# Antibody Fv designs against the HTH-type transcriptional regulator Xre

Target sequence: MDTFGKRMAALRKERKMTQEELAKLLSTSISVIGRYERDEMTPSIDVAKNISNHLNTTVGYLLGETDKADLFKDPVMLQRLAELDKMDSTEKSHILHVLDGFIKSVKLKNIAAL

Starting Fv, numbered sequentially along each chain: VH: EVQLVQSGAEVKKPGASVKVSCKASGYTFTEEQMYWVRQAPGQGLEWIGEIDTEDGRANFNEKFKSRATLTVDTSTSTAYLELSSLRSEDTAVYYCARDPRDDYWGQGTLVTVSS VL: DIQMTQSPSSLSASVGDRVTITCKASQNVDLFLAWFQQKPGKAPKGLIRSAKKLESGVPSRFSGSGSGTDFTLTISSLQPEDFATYYCQQDWSAVWTFGQGTKVEIK

Predicted starting complex, target first:
């Protein structure tokens, strides 16, 4: 699937940002940005966090832990996730079970439409 | 085999200029950048700048930017460092290197600045 | 410019000793840190690139560690040919900088 470097390059281009502009934001060089984007070097967690902040994404997306870059741009969704995290394990389990069930229902509906 | 052969030692007076050459062989000169580093007697290493051997574009340590010129001659595979307005603190061994980490350095050129 | 500070400036050691040299960057350089060895009258020689990766032909008694701002070169069992001056160097920024050097002398 997509690598850190490919995801980084794609997001940078989507924000219409040059490698030089990103290098300046990270206090580095175009050469270093190029090495990351070609997967010749994997940045440390601290640098990956800095990159994610400048590209308005998460470290999890850049490392390939999720395919949903725009999920974390929605402030209403972020607020919902924060509220869910505050719940006790019983309440969280019930809500996640309902959510999983609804998601399965939507997936089955999409398959049937074929 | 990759080799970087530098010009011989120079003795200069304050205010003069010096031009150090670095002749490369054993690789395609325009495919690799050239770096210049100096070392004053008993002191550490100091990066002067770099030059793109294909288009001649150079970047400098700000300390040297007003006095240093880097050039290349691709027909002879030779890089040049020129340092003007010499002072006694410019006495040093000057090195060219292709990429310091891949261990291709010139042998060094001693430049002595004395009255 | 990124300042690179080595510790110690010099040390005395005997053959067989374990030697450690530290290098601190004034800002995060990630893994863009190299170590060089220099003997009197010679050009520097690359030992380690990318903080931890030994250059070809470098003995395994040399190792590098660290990331970000704090880096260490270790010589596990010092040999007679290891008495030299050691430099760290960052290539994170467009302007490369070296540490001031660490002289390793025979005791």
């Amino acid at each position: 699937m997509d690598t850190f470097g490919k995801r980084m390059a794609a997001l940078r281009k989507e924000r219409k940002m040059t490698q030089e502009e990103l290098a300046k934001l990270l206090s580095t060089s175009i050469s270093v940005i190029g090495r990351y984007e070609r997967d010749e070097m994997t940045p440390s967690i601290d640098v990956a966090k800095n990159i994610s902040n400048h590209l308005n994404t998460t470290v999890g997306y850049l490392l390939g832990e999720t395919d949903k870059a725009d999920l974390f741009k929605d402030p209403v969704m972020l607020q919902r996730l924060a509220e869910l995290d505050k719940m006790d394990s019983t309440e969280k389990s019930h809500i996640l079970h309902v959510l999983d069930g609804f998601i399965k229902s939507v997936k089955l509906k999409n398959i049937a439409a074929l | 085999e990759v080799q970087l052969v530098q010009s011989g030692a120079e003795v200069k007076k304050p205010g003069a200029s010096v031009k150090v050459s670095c002749k490369a062989s054993g690789y395609t000169f325009t495919e690799e950048q050239m770096y210049w580093v100096r070392q004053a007697p008993g002191q550490g290493l100091e990066w002067i700048g770099e030059i793109d051997t294909e288009d001649g574009r150079a970047n400098f340590n700000e300390k040297f930017k007003s006095r240093a010129t880097l050039t290349v001659d691709t027909s002879t595979s030779t890089a040049y460092l020129e340092l003007s307005s010499l002072r006694s603190e410019d006495t040093a061994v000057y090195y060219c290197a292709r990429d310091p980490r891949d261990d291709y350095w010139g042998q060094g050129t001693l430049v002595t600045v004395s009255s | 410019d990124i300042q690179m500070t080595q510790s110690p400036s010099s040390l005395s050691a005997s053959v067989g000793d374990r030697v450690t040299i530290t290098c601190k960057a004034s800002q995060n350089v990630d893994l863009f840190l190299a170590w060089f060895q220099q003997k009197p009258g010679k050009a520097p020689k690359g030992l380690i690139r990318s903080a931890k990766k030994l250059e070809s032909g470098v003995p395994s008694r040399f190792s590098g560690s660290g990331s970000g701002t704090d880096f260490t070169l270790t010589i596990s069992s010092l040999q007679p040919e290891d008495f030299a001056t050691y430099y760290c160097q960052q290539d994170w920024s467009a302007v490369w900088t070296f540490g001031q050097g660490t002289k390793v002398e025979i005791k």

All structures and binding effects described here were computed, and none should be taken as a laboratory measurement.

## VL L31F/F32Y

The first design, VL L31F/F32Y, gave a large predicted loss against the starting Fv, which served as the initial template. In CDR-L1, VL Leu31 had rested against target Met41, while VL Phe32 lay against target Val32, Arg35, Tyr36 and Met41. The variant could not be placed reliably on the target. A bulkier residue at 31 or an added hydroxyl at 32 may have crowded this largely nonpolar patch.

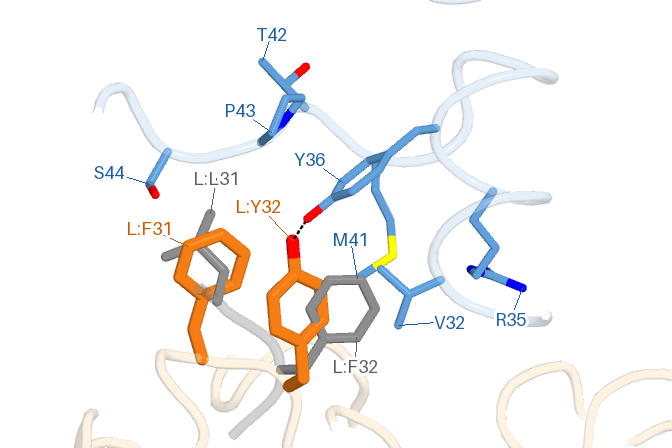
VL L31F/F32Y near target Val32, Arg35, Tyr36 and Met41, with old side chains in gray, new ones in orange and target residues in blue. Only one of the repeated predictions is pictured each time, with dashes for its possible hydrogen bonds; only those that persist from model to model count as bonds in the text.

## VL D30Y/F32S

A large loss was also predicted for VL D30Y/F32S. VL Asp30 had hydrogen-bonded to target Tyr36 and to both the side chain and backbone of Ser44, while touching Val47. Tyrosine could hardly reproduce that compact arrangement, and serine lacked the ring of VL Phe32. With no dependable model of the complex, either change could have been responsible.

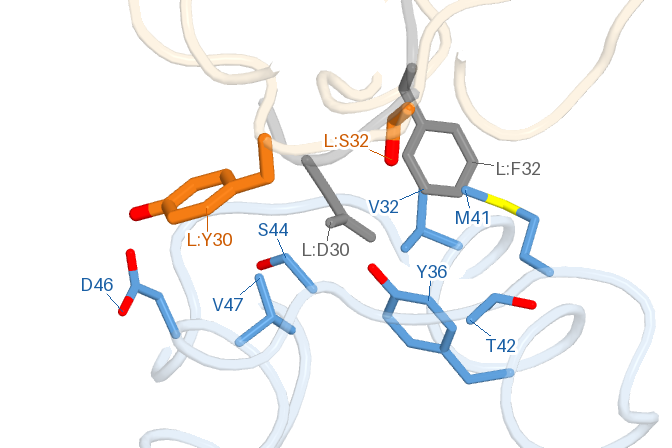
VL D30Y/F32S beside target Val32, Tyr36, Met41 and Ser44.

## VL D91E/A94V

VL D91E/A94V left predicted binding essentially unchanged, and the template was kept. In CDR-L3, VL Glu91 preserved the salt bridge that aspartate had made with target Arg35, suggesting that charge mattered more than length. VL Val94 met target Ser29 more fully than alanine had, without evident benefit.

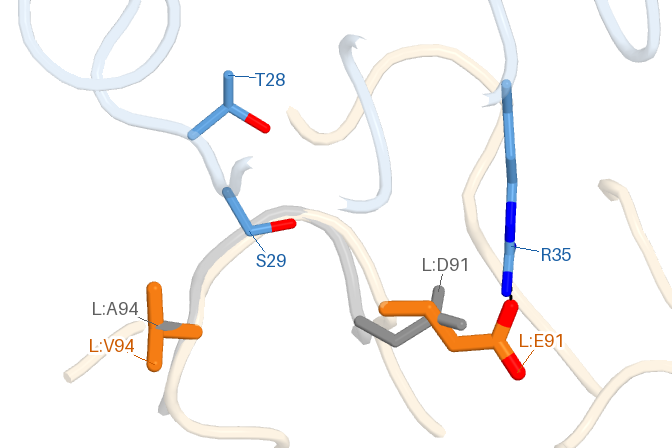
VL D91E/A94V with target Thr28, Ser29 and Arg35.

## VL L31W/W92S

Combining VL L31W/W92S produced a steep predicted loss. VL Trp92 in CDR-L3 had contacted target Thr28, Val32, Tyr36 and Val47, and hydrogen-bonded to the target backbone at Ser27. Its own backbone had bonded to target Thr28 and Ser29. Serine removed the broad indole surface, while tryptophan at VL 31 added bulk near target Met41. No trustworthy binding orientation emerged.

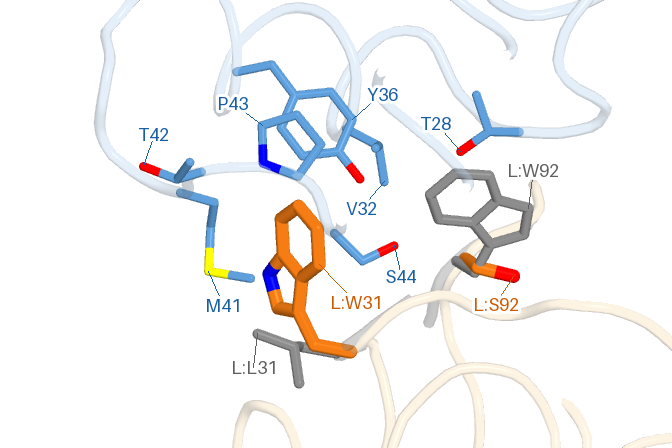
VL L31W/W92S laid onto the earlier design's pose, near target Thr28, Val32, Tyr36 and Met41.

## VH R101Y and VL D30V

Pairing VH R101Y with VL D30V led to a large predicted loss. VH Arg101 in CDR-H3 had sat close to target Arg35, so tyrosine might have relieved repulsion. Valine, however, could not make the side-chain hydrogen bonds of VL Asp30. The complex was too uncertain to separate these effects.

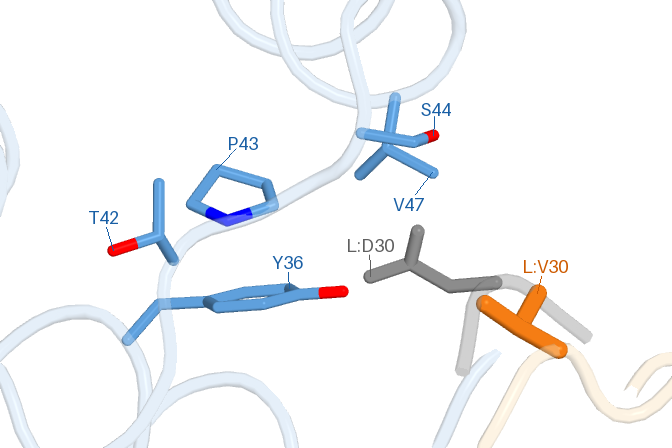
VL D30V next to target Tyr36, Ser44 and Val47.

## VL D30L/K52N

For VL D30L/K52N, the predicted loss was again severe, and the Fv's position was unresolved. VL Lys52 in CDR-L2 had made no consistent contact with the target. Replacing VL Asp30 with leucine, which offered no polar partner for target Tyr36 or Ser44, was thus the more obvious explanation, though an unproven one.

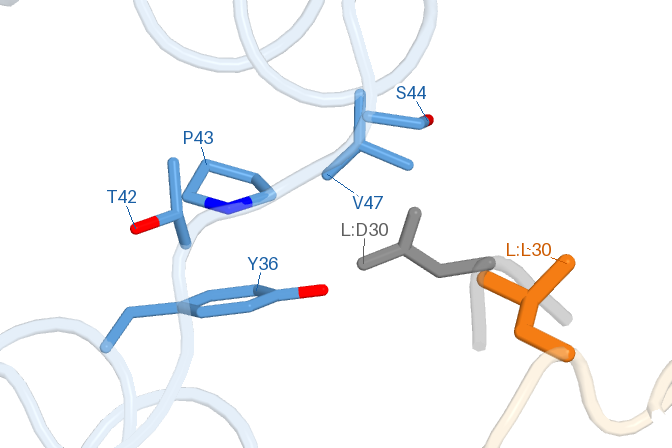
VL D30L near target Tyr36, Ser44 and Val47.

## VL N28I/W92L

VL N28I/W92L incurred a heavy predicted loss. VL Asn28 in CDR-L1 had only grazed target Asp46 and Val47, whereas VL Trp92 had been extensively engaged. Leucine retained hydrophobicity but lacked the flat ring and its hydrogen-bond donor, which may explain why no credible complex was obtained.

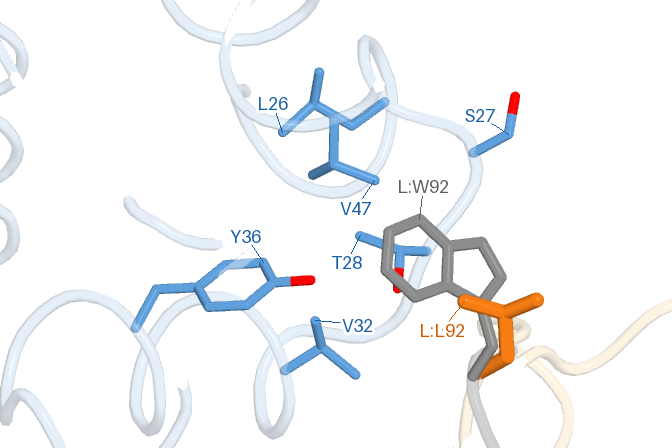
VL W92L among target Ser27, Thr28, Val32, Tyr36 and Val47.

## VL W92T/S93H

The adjacent changes VL W92T/S93H brought a large predicted loss, with no reliable placement. VL Ser93 had only brushed target Thr28 and Ser29, and threonine was far too small to cover the surface that VL Trp92 had occupied. Serine, leucine and threonine at this position had now fared alike, suggesting that the template relied on the indole, although each came with a second change.

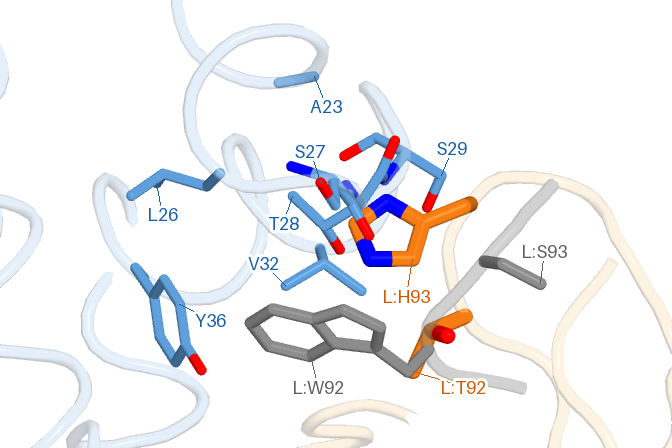
VL W92T/S93H laid onto the earlier design's pose, beside target Ser27, Thr28, Ser29 and Tyr36.

## VH D55A and VL D30L

VH D55A with VL D30L showed a clear predicted loss. VL Leu30 gave up the aspartate's hydrogen bonds and kept only a glancing contact with target Val47. The Fv shifted, and VL Trp92 lost its contacts with target Ser27 and Val47.

In CDR-H2, VH Ala55 reached target Thr18, where aspartate had made no lasting contact. VH Gln33 gained hydrogen bonds to target Gln19 and Arg38, and VH Glu50 gained one to the backbone of target Ile30. These may have softened the loss relative to the earlier design containing VL D30L.

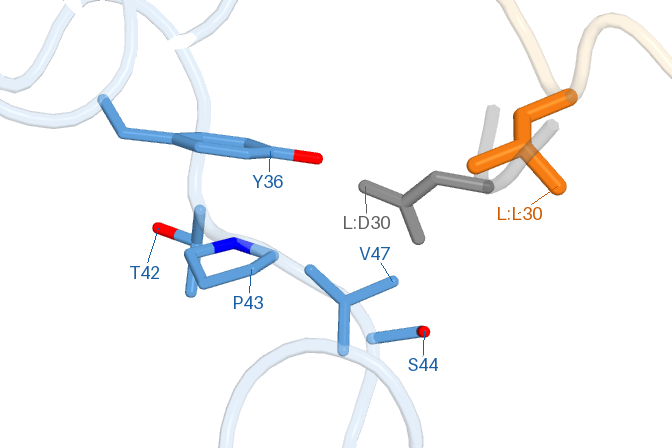
VL D30L with target Tyr36, Ser44 and Val47.

## VL D30M/A94P

A large predicted loss followed VL D30M/A94P. Methionine could not replace the carboxylate facing target Tyr36 and Ser44. Proline at VL 94, where alanine had lightly touched target Ser29, may also have constrained CDR-L3. The binding geometry remained undetermined.

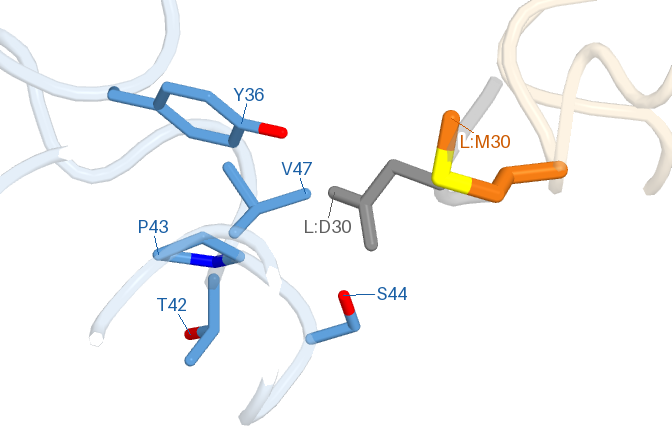
VL D30M alongside target Tyr36, Ser44 and Val47.

## VL D30H/F32W

With VL D30H/F32W, the model predicted a pronounced loss and settled on no convincing orientation. Histidine could form hydrogen bonds, but differed from aspartate in shape and charge. Tryptophan remained aromatic, but may have been too large for the space by target Val32 and Met41.

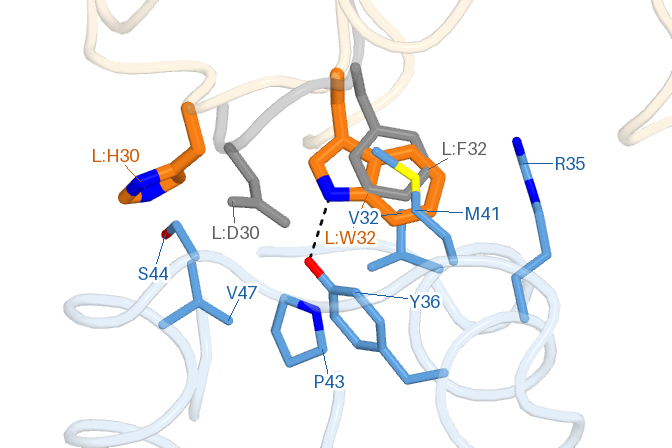
VL D30H/F32W near target Val32, Tyr36, Met41 and Ser44.

## VL D30Q/A94Y

VL D30Q/A94Y likewise registered a large predicted loss, without a usable complex. Glutamine was polar but longer than aspartate and uncharged, and tyrosine added considerable bulk near target Ser29. Every design replacing VL Asp30 had lost ground, consistent with a need for its short carboxylate in this template, although none changed it alone.

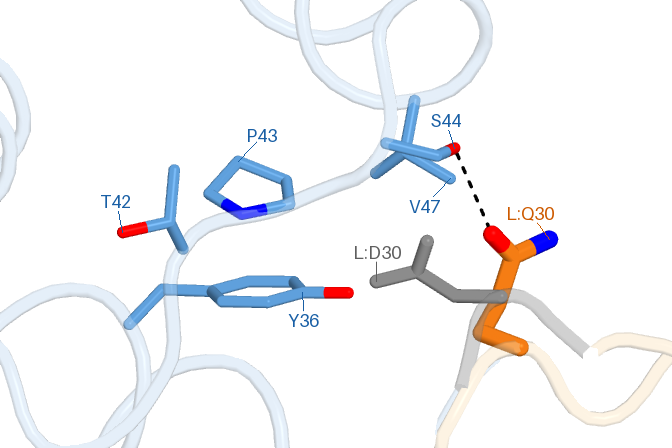
VL D30Q beside target Tyr36, Ser44 and Val47.

## VH Q33E/P100K

VH Q33E/P100K yielded a predicted gain and became the template. Neither glutamine nor glutamate at VH 33, in CDR-H1, made a persistent target contact. In CDR-H3, VH Pro100 had also made none, and its replacement, lysine, lay near the similarly charged target Arg38. The contacts therefore did not explain the gain.

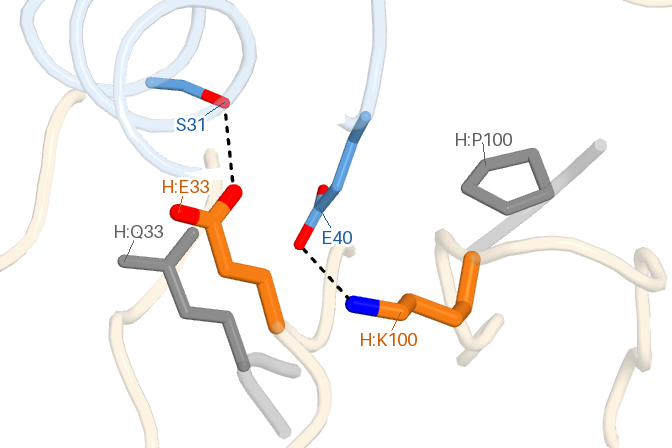
VH Q33E/P100K with target Ser31 and Glu40, the old binder laid onto the new pose.

## VH E32Y/K100G

On the new template, VH E32Y/K100G delivered a further predicted gain and was carried forward. VH Tyr32 in CDR-H1 lay against target Arg38, whereas glutamate had made no regular contact. VH Gly100 removed the positive charge near that arginine and only skimmed target Arg38 and Glu40. Aromatic packing and reduced repulsion could both have helped.

The Fv also moved: the backbone of VH Glu31 hydrogen-bonded to target Arg38, and VH Glu33 met target Ile30 and Ser31. VL Asp30 lost its hydrogen bonds to target Tyr36 and Ser44, which suggested that their importance depended on the orientation.

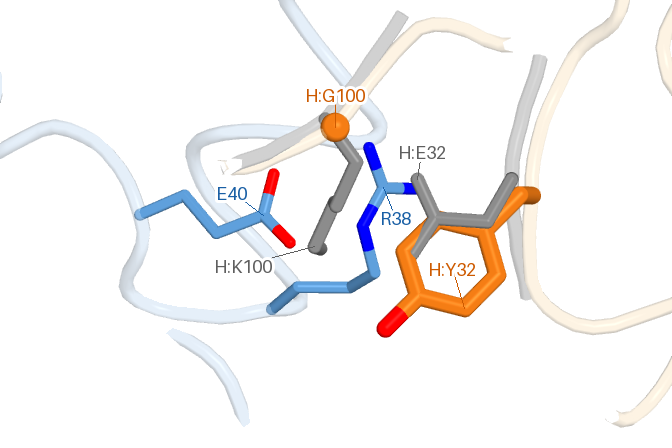
VH E32Y/K100G near target Arg38 and Glu40, the old binder laid onto the new pose.

## VH R57T and VL F32P

VH R57T with VL F32P resulted in a predicted loss, so the template stood. In CDR-H2, VH Thr57 still touched target Glu20 but forfeited the arginine's salt bridges to Glu20 and Glu21. VL Pro32 kept the contact with target Met41 but lost that with Val32. New hydrogen bonds from the backbones of VL Asp91 and Trp92 to target Arg35 and Thr28, respectively, apparently did not compensate.

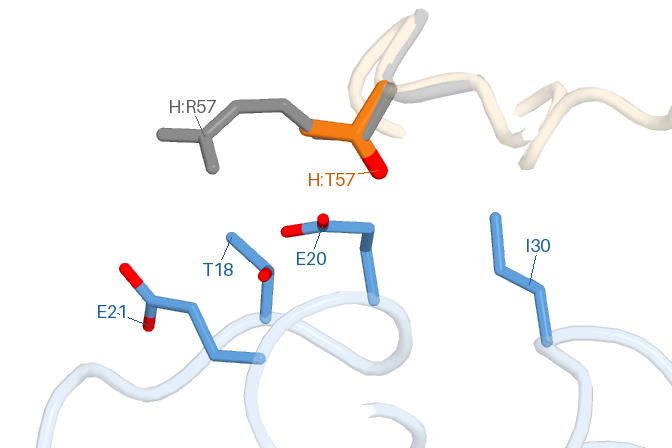
VH R57T beside target Thr18, Glu20, Glu21 and Ile30.

## VH E32Y/Q33E/P100G and the preferences of the target

The best design carried VH E32Y/Q33E/P100G with the original VL. It had a confidently modelled interface and a large predicted gain over the starting Fv.

Final sequence: VH: EVQLVQSGAEVKKPGASVKVSCKASGYTFTEYEMYWVRQAPGQGLEWIGEIDTEDGRANFNEKFKSRATLTVDTSTSTAYLELSSLRSEDTAVYYCARDGRDDYWGQGTLVTVSS VL: DIQMTQSPSSLSASVGDRVTITCKASQNVDLFLAWFQQKPGKAPKGLIRSAKKLESGVPSRFSGSGSGTDFTLTISSLQPEDFATYYCQQDWSAVWTFGQGTKVEIK

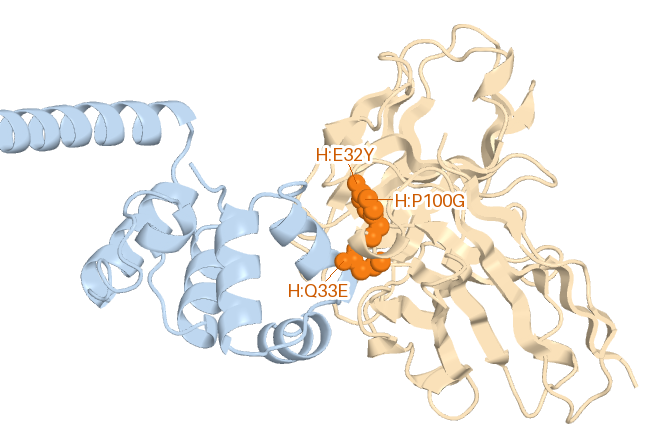
The final complex, with the target in pale blue, the binder in pale orange and side chains that differ from the start as orange spheres.

The predictions favored charge complementarity around the target's helical residues. Acidic VH Glu33 paired with target Arg38, VH Asp99 and VL Asp91 with Arg35, and basic VH Arg57 with Glu20 and Glu21. Glutamate also appeared acceptable at VL 91. Aromatic side chains supplied packing: VH Tyr32 against target Arg38, VL Phe32 against Val32 and Met41, and VL Trp96 against Ser29, Ser31 and Arg35. VH Glu50 provided a polar anchor at target Ile30 and Ser31, and the backbones of VH Glu31 and Arg101 bonded to target Arg38 and Glu40. Small, neutral glycine suited VH 100 alongside VH Tyr32.

The predictions argued against enlarging VL Leu31, replacing VL Phe32 or removing the charge at VH 57. They also favored keeping VL Asp30 and Trp92, although that evidence came from the starting orientation and neither was among the final design's main contacts. Because all changes were tested in pairs, these preferences for individual positions remained inferences.